# Mutations in a nanobody directed at a lipid A 3-O-deacylase-related protein

The target was a lipid A 3-O-deacylase-related protein from Alphaproteobacteria, and the sequence used may represent one domain of it.

Target sequence: MKNNISWLGVSAQAFAVCLTLGFASSASAGVNEVRGGFYAHDIAGPAHEDDAVNINGEILFDSPDFLSWAFSPRPRLGATLNTNGDTSLAYLDLGWTIDLTDTLFLDFSVGGAVHDGELDSAARDENSYGCRANFHESISLGYRMSSAWSVMVTAEHMSNAWLCEPNDGITNVGARVAYSF

The site combined strand residues, including Asn32, Arg74, Thr97, Asp99, Arg144 and Ser180, with loops bearing Asp65, Ser72, Asp102 and Ser147, and the terminal Phe181. All structures and binding effects described here were computed, and none should be taken as an experimental result.

Starting nanobody sequence: DVQLVESGGGLVQPGGSLRLSCAASGFTISGYHMSWFRQAPGKEREFIGAIGKFGSYTYYAVSEKGRFTISRDNSKNTLYLQMNSLRPEDTAVYYCAAAKYSIYNRGESYFDYWGQGTLVTVSS

Here is the predicted structure of the unmutated complex.
Amino acid sequence: MKNNISWLGVSAQAFAVCLTLGFASSASAGVNEVRGGFYAHDIAGPAHEDDAVNINGEILFDSPDFLSWAFSPRPRLGATLNTNGDTSLAYLDLGWTIDLTDTLFLDFSVGGAVHDGELDSAARDENSYGCRANFHESISLGYRMSSAWSVMVTAEHMSNAWLCEPNDGITNVGARVAYSF
Amino acid sequence: DVQLVESGGGLVQPGGSLRLSCAASGFTISGYHMSWFRQAPGKEREFIGAIGKFGSYTYYAVSEKGRFTISRDNSKNTLYLQMNSLRPEDTAVYYCAAAKYSIYNRGESYFDYWGQGTLVTVSS
Repeated sequence: MKNNISWLGVSAQAFAVCLTLGFASSASAGVNEVRGGFYAHDIAGPAHEDDAVNINGEILFDSPDFLSWAFSPRPRLGATLNTNGDTSLAYLDLGWTIDLTDTLFLDFSVGGAVHDGELDSAARDENSYGCRANFHESISLGYRMSSAWSVMVTAEHMSNAWLCEPNDGITNVGARVAYSF
Repeated sequence: DVQLVESGGGLVQPGGSLRLSCAASGFTISGYHMSWFRQAPGKEREFIGAIGKFGSYTYYAVSEKGRFTISRDNSKNTLYLQMNSLRPEDTAVYYCAAAKYSIYNRGESYFDYWGQGTLVTVSS
């Protein structure tokens, strides 16, 4: 059995503080959008970990002026929390949104994540991530429902790109709702 | 070469209406989402709303819901802002802006083109 109480407590407090600071500072810190949703845990790749639901939360900030040369990606800070005590992660990405139509959009991101998973495990029901800090990527297809609300389907992936061994990685897929300020 | 030029500003009484135009030259607006902003004296620039490349989606700041209507006519290369039920607090310089990729970015450097602005004064 994993000892998740202190880890979950710390992660939940960190997530709550991030959400509180995000809401409290949205007008002063350039918070542009918030997203929340649920993923199916570990659905691709080695996929050694148990089936579970993950909870995702993400805050997007206005793109800083110095990133205009890179097509103005929006920085985003998020977390994906596993409800079964398996791998949870927190990430900081840069991401791009491309409008395919007035209502349909593609969103993708790249950055880095830290996680609480195993680095090298012989257990059959655990992934071996190799590094504590890994690359993080996401892709979403979204639909604008109204002036502020959108929905999206998202796949997120974390791996170390073979900078460490092993490199099982993890892929989570689900749906999110977004509110744009 | 490339310009966005706002027009239609002026003095209007409270409760009145005004239609602003933003004419583009040197490029076509058909590939761009178009936005309206305003800046009152001593205040930061404020987002009013935006219209998608194809004109089928409009997005308005909550504070302006119901009073303002954004439209575009790509054949005339022009963006419009219809303002109704004007109030003294609507007094500001109004700007249009164009960006290519996403309606979600509102940072000044994200927009490829900005207009020079047109002054709207709402006063009795």

In the starting model, the binder's second complementarity-determining loop (CDR2) lay against target Asp102 and Ser147, while the third (CDR3) reached across the strands to target Asp65. Each variant carried one mutation and was compared with the best design so far.

## Leucine in place of Phe54

Leucine in place of Phe54 was predicted to be a setback. This CDR2 phenylalanine had rested against target Thr101 and Asp102, with a backbone hydrogen bond to the latter. The variant could not be placed reliably on the target, perhaps because a branched side chain covered this loop less well than a flat ring. Phe54 was kept.

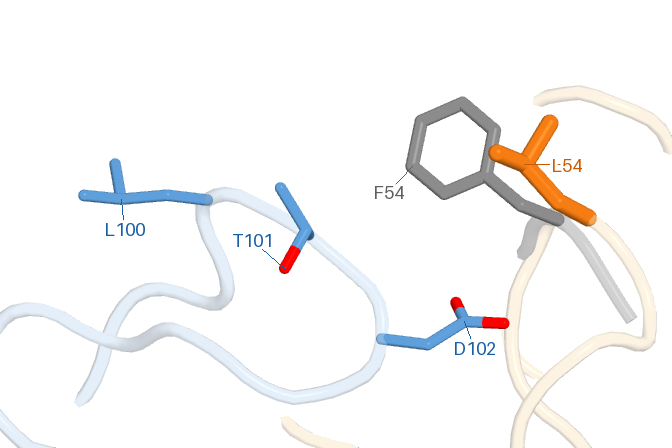
Leucine in place of Phe54, overlaid on the earlier pose near target Thr101 and Asp102, with the old side chain gray, the new one orange and target residues blue. These views use one predicted model apiece and draw its polar contacts as dashes; the text follows the consensus of the predictions, so the two can differ.

## Serine in place of Asn105

The variant with serine in place of Asn105 showed a large loss of predicted affinity and was set aside. In CDR3, Asn105 had only grazed target Ser63, Ser72 and Arg74, yet the variant had no dependable binding mode. Such light contacts did not explain the size of the loss.

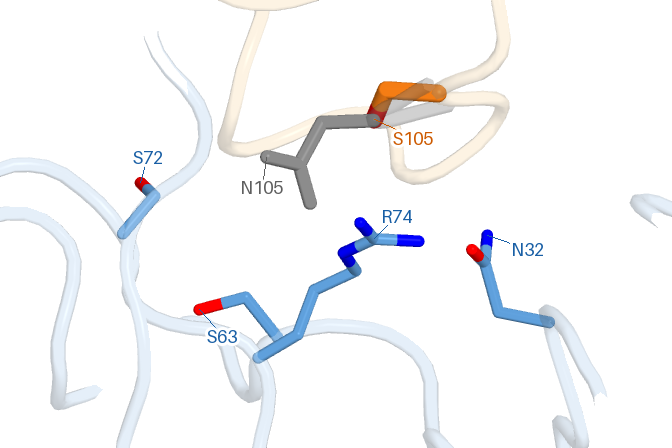
Serine in place of Asn105, overlaid on the earlier pose near target Ser63, Ser72 and Arg74.

## Isoleucine in place of Ser109

Once isoleucine stood in place of Ser109, modelled affinity was much lower. The CDR3 serine had touched and hydrogen-bonded to target Asp65. Isoleucine has no hydroxyl and would bring nonpolar bulk toward that carboxylate, which may be why no convincing complex emerged. The serine stayed.

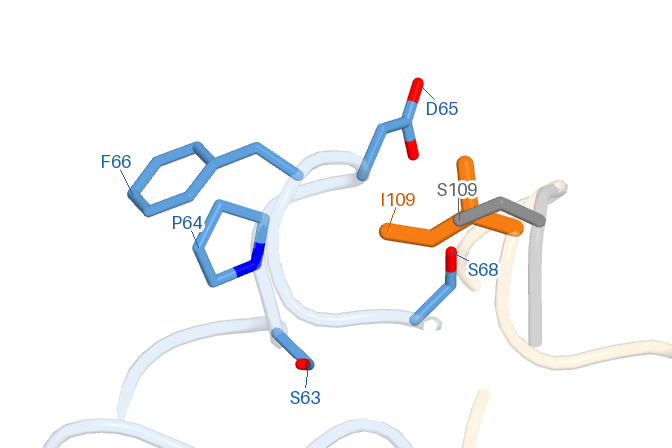
Isoleucine in place of Ser109, overlaid on the earlier pose near target Asp65 and Ser68.

## Asparagine in place of Tyr101

With asparagine in place of Tyr101, predicted binding fell sharply, and the mutation was dropped. The main chain of this CDR3 residue had hydrogen-bonded to that of target Asp99, whereas the variant's placement was uncertain. Asparagine could make the same bond, so the ring may have helped hold the loop in position.

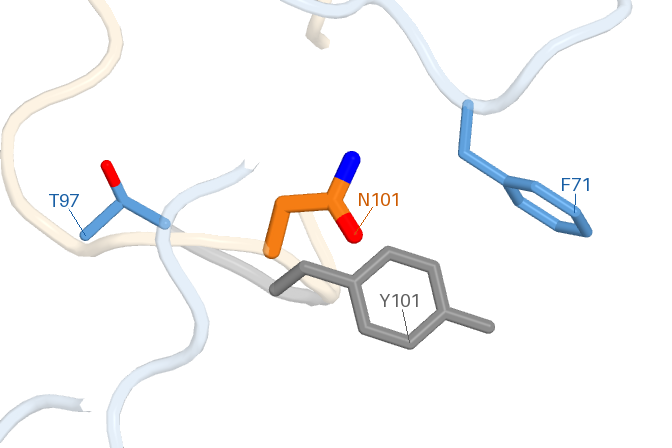
Asparagine in place of Tyr101, overlaid on the earlier pose near target Phe71 and Thr97.

## Arginine in place of Ser56

Arginine in place of Ser56 was a predicted step backward and was not retained. Ser56 in CDR2 had hydrogen-bonded to target Asp102 through both backbone and side chain. Although arginine offered a complementary charge, the variant lacked a reliable pose, suggesting that a short hydroxyl fitted this spot better.

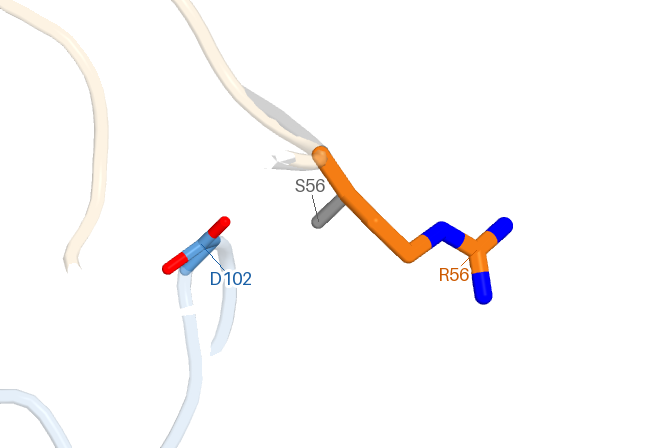
Arginine in place of Ser56, overlaid on the earlier pose near target Asp102.

## Histidine in place of Ser102

The variant with histidine in place of the binder's Ser102 suffered a large loss of computed affinity. This CDR3 serine had sat against target Thr97, and its replacement left the complex poorly defined, possibly because the ring lacked room. The starting sequence remained the best design so far.

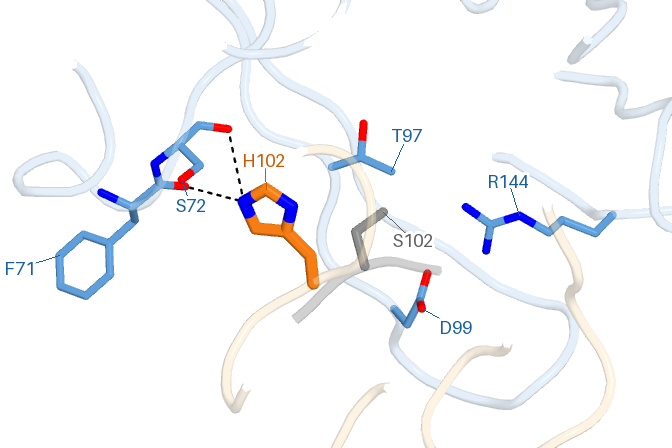
Histidine in place of Ser102, near target Phe71, Thr97 and Asp99.

## Serine in place of Gly107

Once serine stood in place of Gly107, predicted affinity was much higher. The CDR3 glycine had made no consistent contact, whereas serine lay against target Ser63 and hydrogen-bonded to Asp65. A small hydroxyl suits a carboxylate partner, and replacing glycine may also have steadied the loop.

Elsewhere, binder Tyr59 and framework Val62 gained packing against target Phe181, while Tyr59 lost its contact with Ser147 and its hydrogen bonds to the backbone of Ser180 and Phe181. The gain may therefore not have been wholly local. This variant became the best design so far.

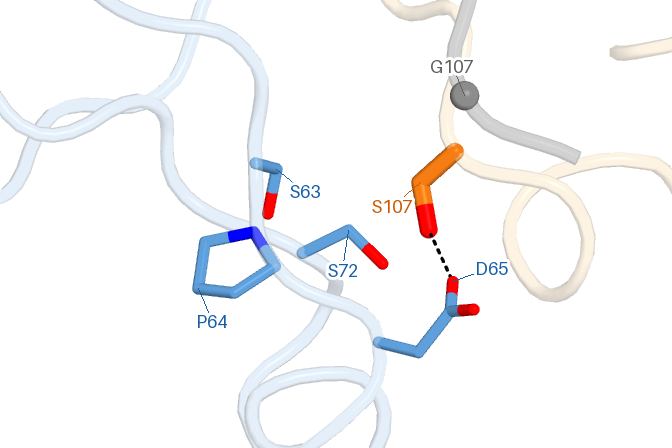
Serine in place of Gly107, near target Ser63 and Asp65.

## Arginine in place of Lys53

With arginine in place of Lys53, modelled binding went down relative to the Ser107 design. The CDR2 lysine had only brushed target Asp99 and Asp102. Arginine hydrogen-bonded to the backbone of target Asp99 and Leu100, and through its own backbone to Asp102. These added bonds did not account for the decline, and lysine was kept.

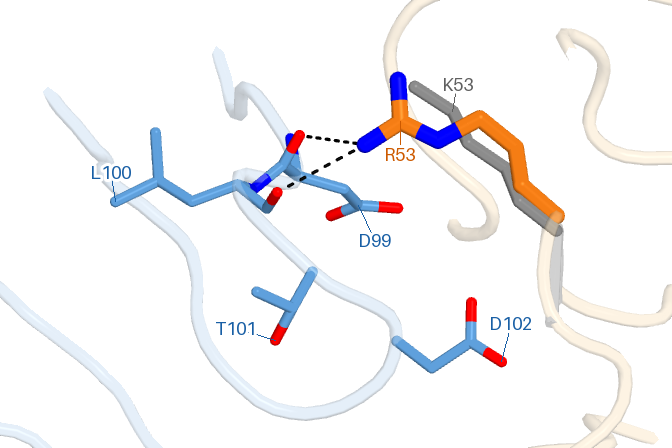
Arginine in place of Lys53, near target Asp99, Leu100 and Asp102.

## Phenylalanine in place of Tyr104

Phenylalanine in place of Tyr104 was predicted to be a setback. The CDR3 tyrosine had packed against target Arg74, Arg144 and Ser180, hydrogen-bonding to Arg144 and, through its backbone, to Asn32. Phenylalanine lay against target Thr97, Phe105, Arg144 and Ser180 without either bond, although binder Ser102 gained one to Asp99. The hydroxyl probably helped seat the ring among polar neighbours, and tyrosine was retained.

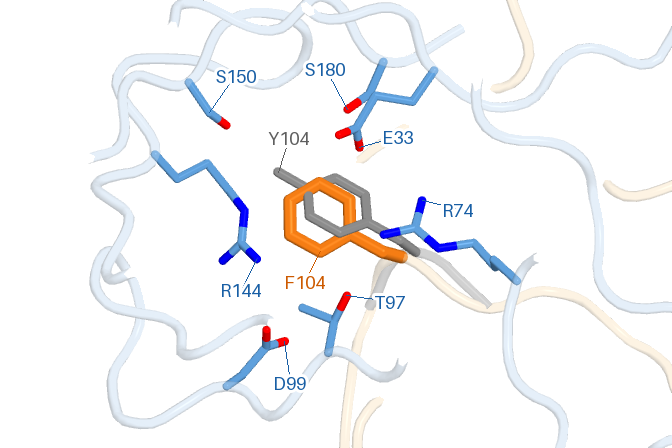
Phenylalanine in place of Tyr104, near target Arg74, Thr97, Arg144 and Ser180.

## Glycine in place of Ser109

The variant with glycine in place of Ser109 was about level in predicted affinity. In the Ser107 design, Ser109 only skimmed target Asp65, Ser68 and Ser72, and glycine still skimmed the last two. The hydroxyl seemed dispensable, perhaps because binder Ser107 now engaged Asp65. The mutation was not carried forward.

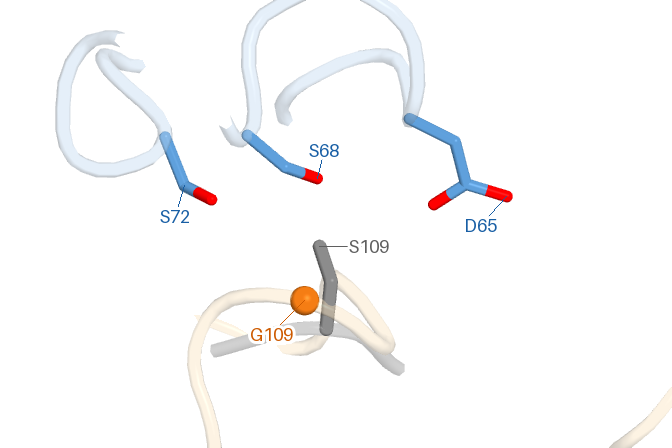
Glycine in place of Ser109, near target Asp65, Ser68 and Ser72.

## Valine in place of Tyr110

Once valine stood in place of Tyr110, computed affinity was far lower. The CDR3 tyrosine had leaned on target Ser72, and the variant could not be positioned with confidence. Valine was plausibly too short to preserve that contact or support the loop, and it was discarded.

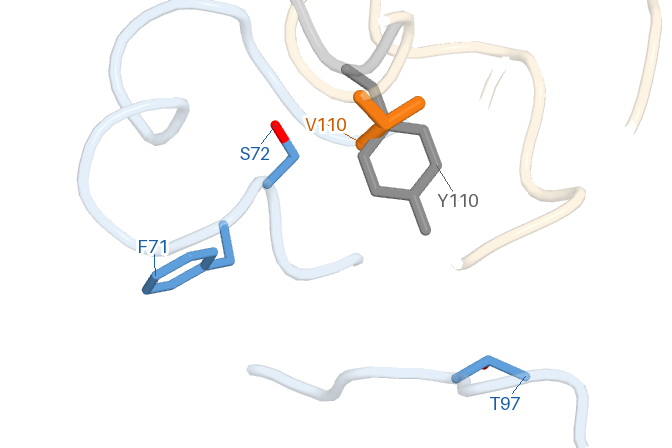
Valine in place of Tyr110, overlaid on the earlier pose near target Phe71 and Ser72.

## Asparagine in place of Ile103

With asparagine in place of Ile103, predicted binding dropped steeply, so isoleucine stayed. This CDR3 residue had hydrogen-bonded through its backbone to target Asp99, while the variant gave no trustworthy complex. That bond alone did not explain the result, though the branched nonpolar side chain may have kept the backbone aligned.

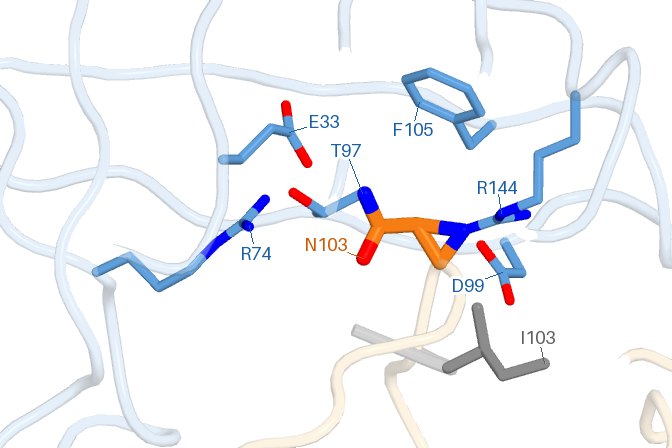
Asparagine in place of Ile103, near target Thr97, Asp99, Phe105 and Arg144.

## Arginine in place of Phe54

Arginine in place of Phe54 was a large predicted setback and was rejected. The ring's packing against target Asp102 gave way to a backbone hydrogen bond, and binder Ser107 lost its bond to target Asp65. Together with the leucine result, this suggested that an aromatic face mattered more here than hydrophobicity or opposite charge.

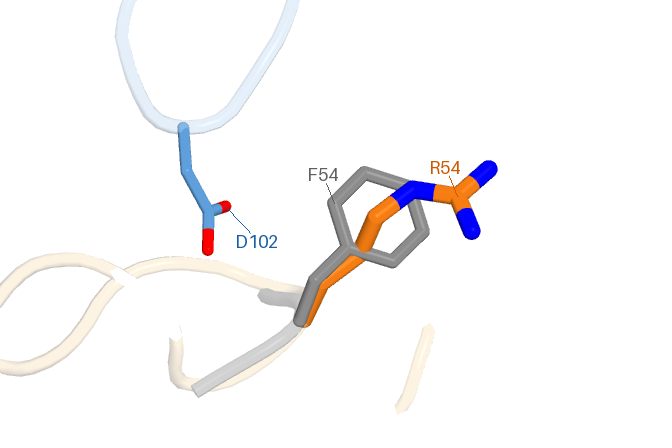
Arginine in place of Phe54, near target Asp102.

## Arginine in place of Ser109

The variant with arginine in place of Ser109 lost heavily in modelled affinity and was abandoned. Serine had made only glancing contact with target Asp65, Ser68 and Ser72, and with arginine no pose was dependable. Since glycine was tolerated and isoleucine was not, size appeared to be the constraint.

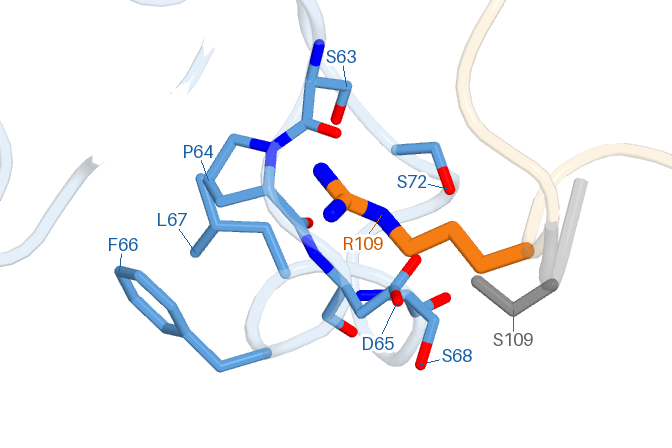
Arginine in place of Ser109, overlaid on the earlier pose near target Asp65, Ser68 and Ser72.

## Aspartate in place of Ile103

Once aspartate stood in place of Ile103, expected affinity was much lower. Isoleucine's backbone had bonded to target Asp99, but the variant's binding mode was unresolved. Repulsion from Asp99 may have contributed, although neutral asparagine also fared badly, pointing to the loss of nonpolar bulk as the shared cause. Ile103 was kept.

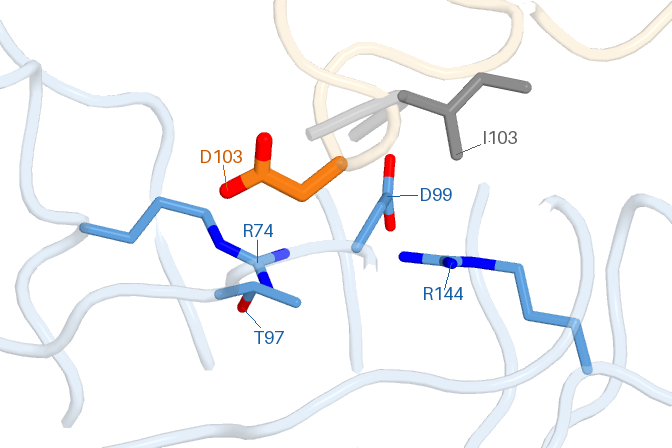
Aspartate in place of Ile103, near target Thr97, Asp99 and Arg144.

## Isoleucine in place of Gly52

With isoleucine in place of Gly52, predicted binding went up. The CDR2 glycine had scarcely reached target Asp102, whereas isoleucine packed against both Asp99 and Asp102, presumably filling unused space. Binder Tyr57 exchanged its packing on Asp102 for a backbone hydrogen bond, Gly55 lost its backbone bond to that aspartate, and Tyr104 lost its bond to target Arg144. This variant, carrying Ile52 and Ser107, became the best design so far.

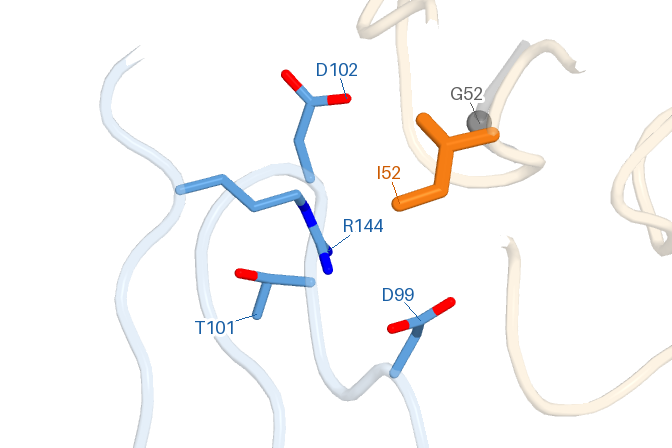
Isoleucine in place of Gly52, near target Asp99 and Asp102.

## Histidine in place of Ile52

Histidine in place of Ile52 was predicted to be a severe setback. It touched and hydrogen-bonded to target Asp99 but gave up isoleucine's contact with Asp102. Binder His33 in CDR1 no longer packed against Asp99, and Ser56 and Tyr57 lost their backbone bonds to Asp102. The polar ring apparently gained its bond at the expense of its neighbours, and Ile52 stayed.

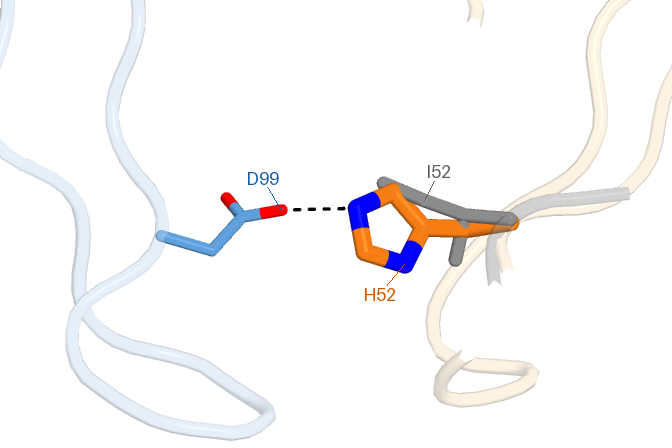
Histidine in place of Ile52 near target Asp99, with the earlier binder overlaid on the new pose.

## Arginine in place of Tyr104

The variant with arginine in place of Tyr104 showed a large loss of predicted affinity and was not kept. Tyrosine had packed against target Arg74 and Ser180, with a backbone bond to Asn32. Arginine formed a salt bridge with target Glu33 and hydrogen bonds to Ser150 and Ser180, but came close to the similarly charged Arg144. Binder Ser56 also lost its backbone bond to target Asp102, and Val62 its contact with Tyr179. Repulsion and lost packing probably outweighed the new bonds.

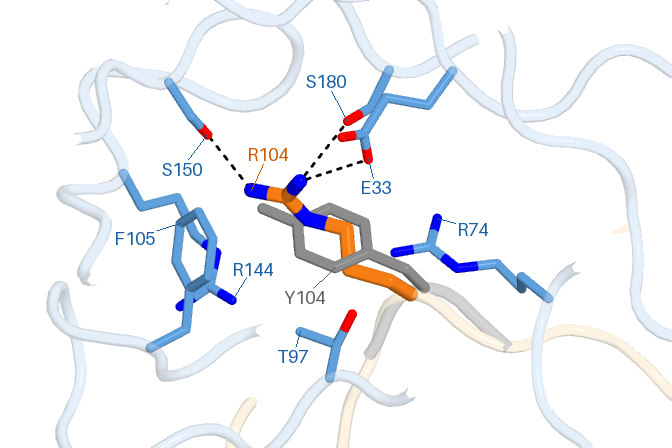
Arginine in place of Tyr104, near target Glu33, Arg74, Arg144, Ser150 and Ser180.

## The final design and the preferences of the site

The best design overall carried isoleucine in place of Gly52 and serine in place of Gly107. It was predicted to bind far better than the starting nanobody, although its interface was modelled with only moderate confidence.

Final sequence: DVQLVESGGGLVQPGGSLRLSCAASGFTISGYHMSWFRQAPGKEREFIGAIIKFGSYTYYAVSEKGRFTISRDNSKNTLYLQMNSLRPEDTAVYYCAAAKYSIYNRSESYFDYWGQGTLVTVSS

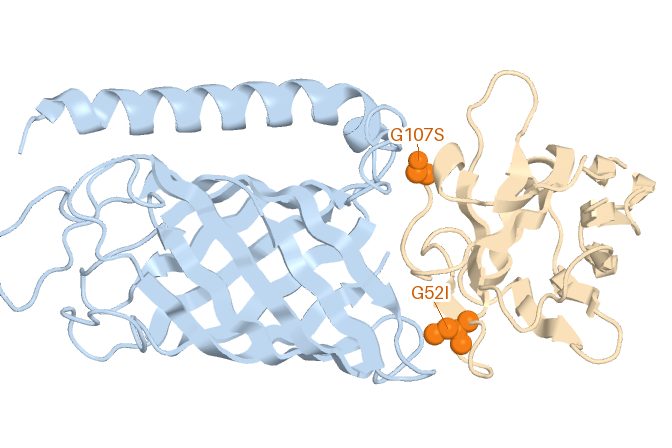
The final complex, with the target pale blue, the binder pale orange, and the Ile52 and Ser107 side chains as orange spheres.

The predictions favored a binder organised around three target aspartates. At Asp99 and Asp102, they preferred nonpolar packing from binder Ile52 and an aromatic ring at position 54, supported by His33 and by backbone hydrogen bonds from Ser56, Tyr57, Tyr101 and Ile103. At Asp65, they preferred a small hydrogen-bond donor at binder position 107. They also favored tyrosines at binder positions 101, 104 and 110, nonpolar bulk at 103, small residues at 56, 102 and 109, and retention of Lys53 and Asn105.

The predictions argued against trimming the aromatic residues, enlarging those small ones, or placing a polar side chain at 103 or histidine at 52. Despite the site's aspartates, arginine lowered predicted binding wherever it was tried, which suggested that fit counted for more than added charge or extra hydrogen bonds.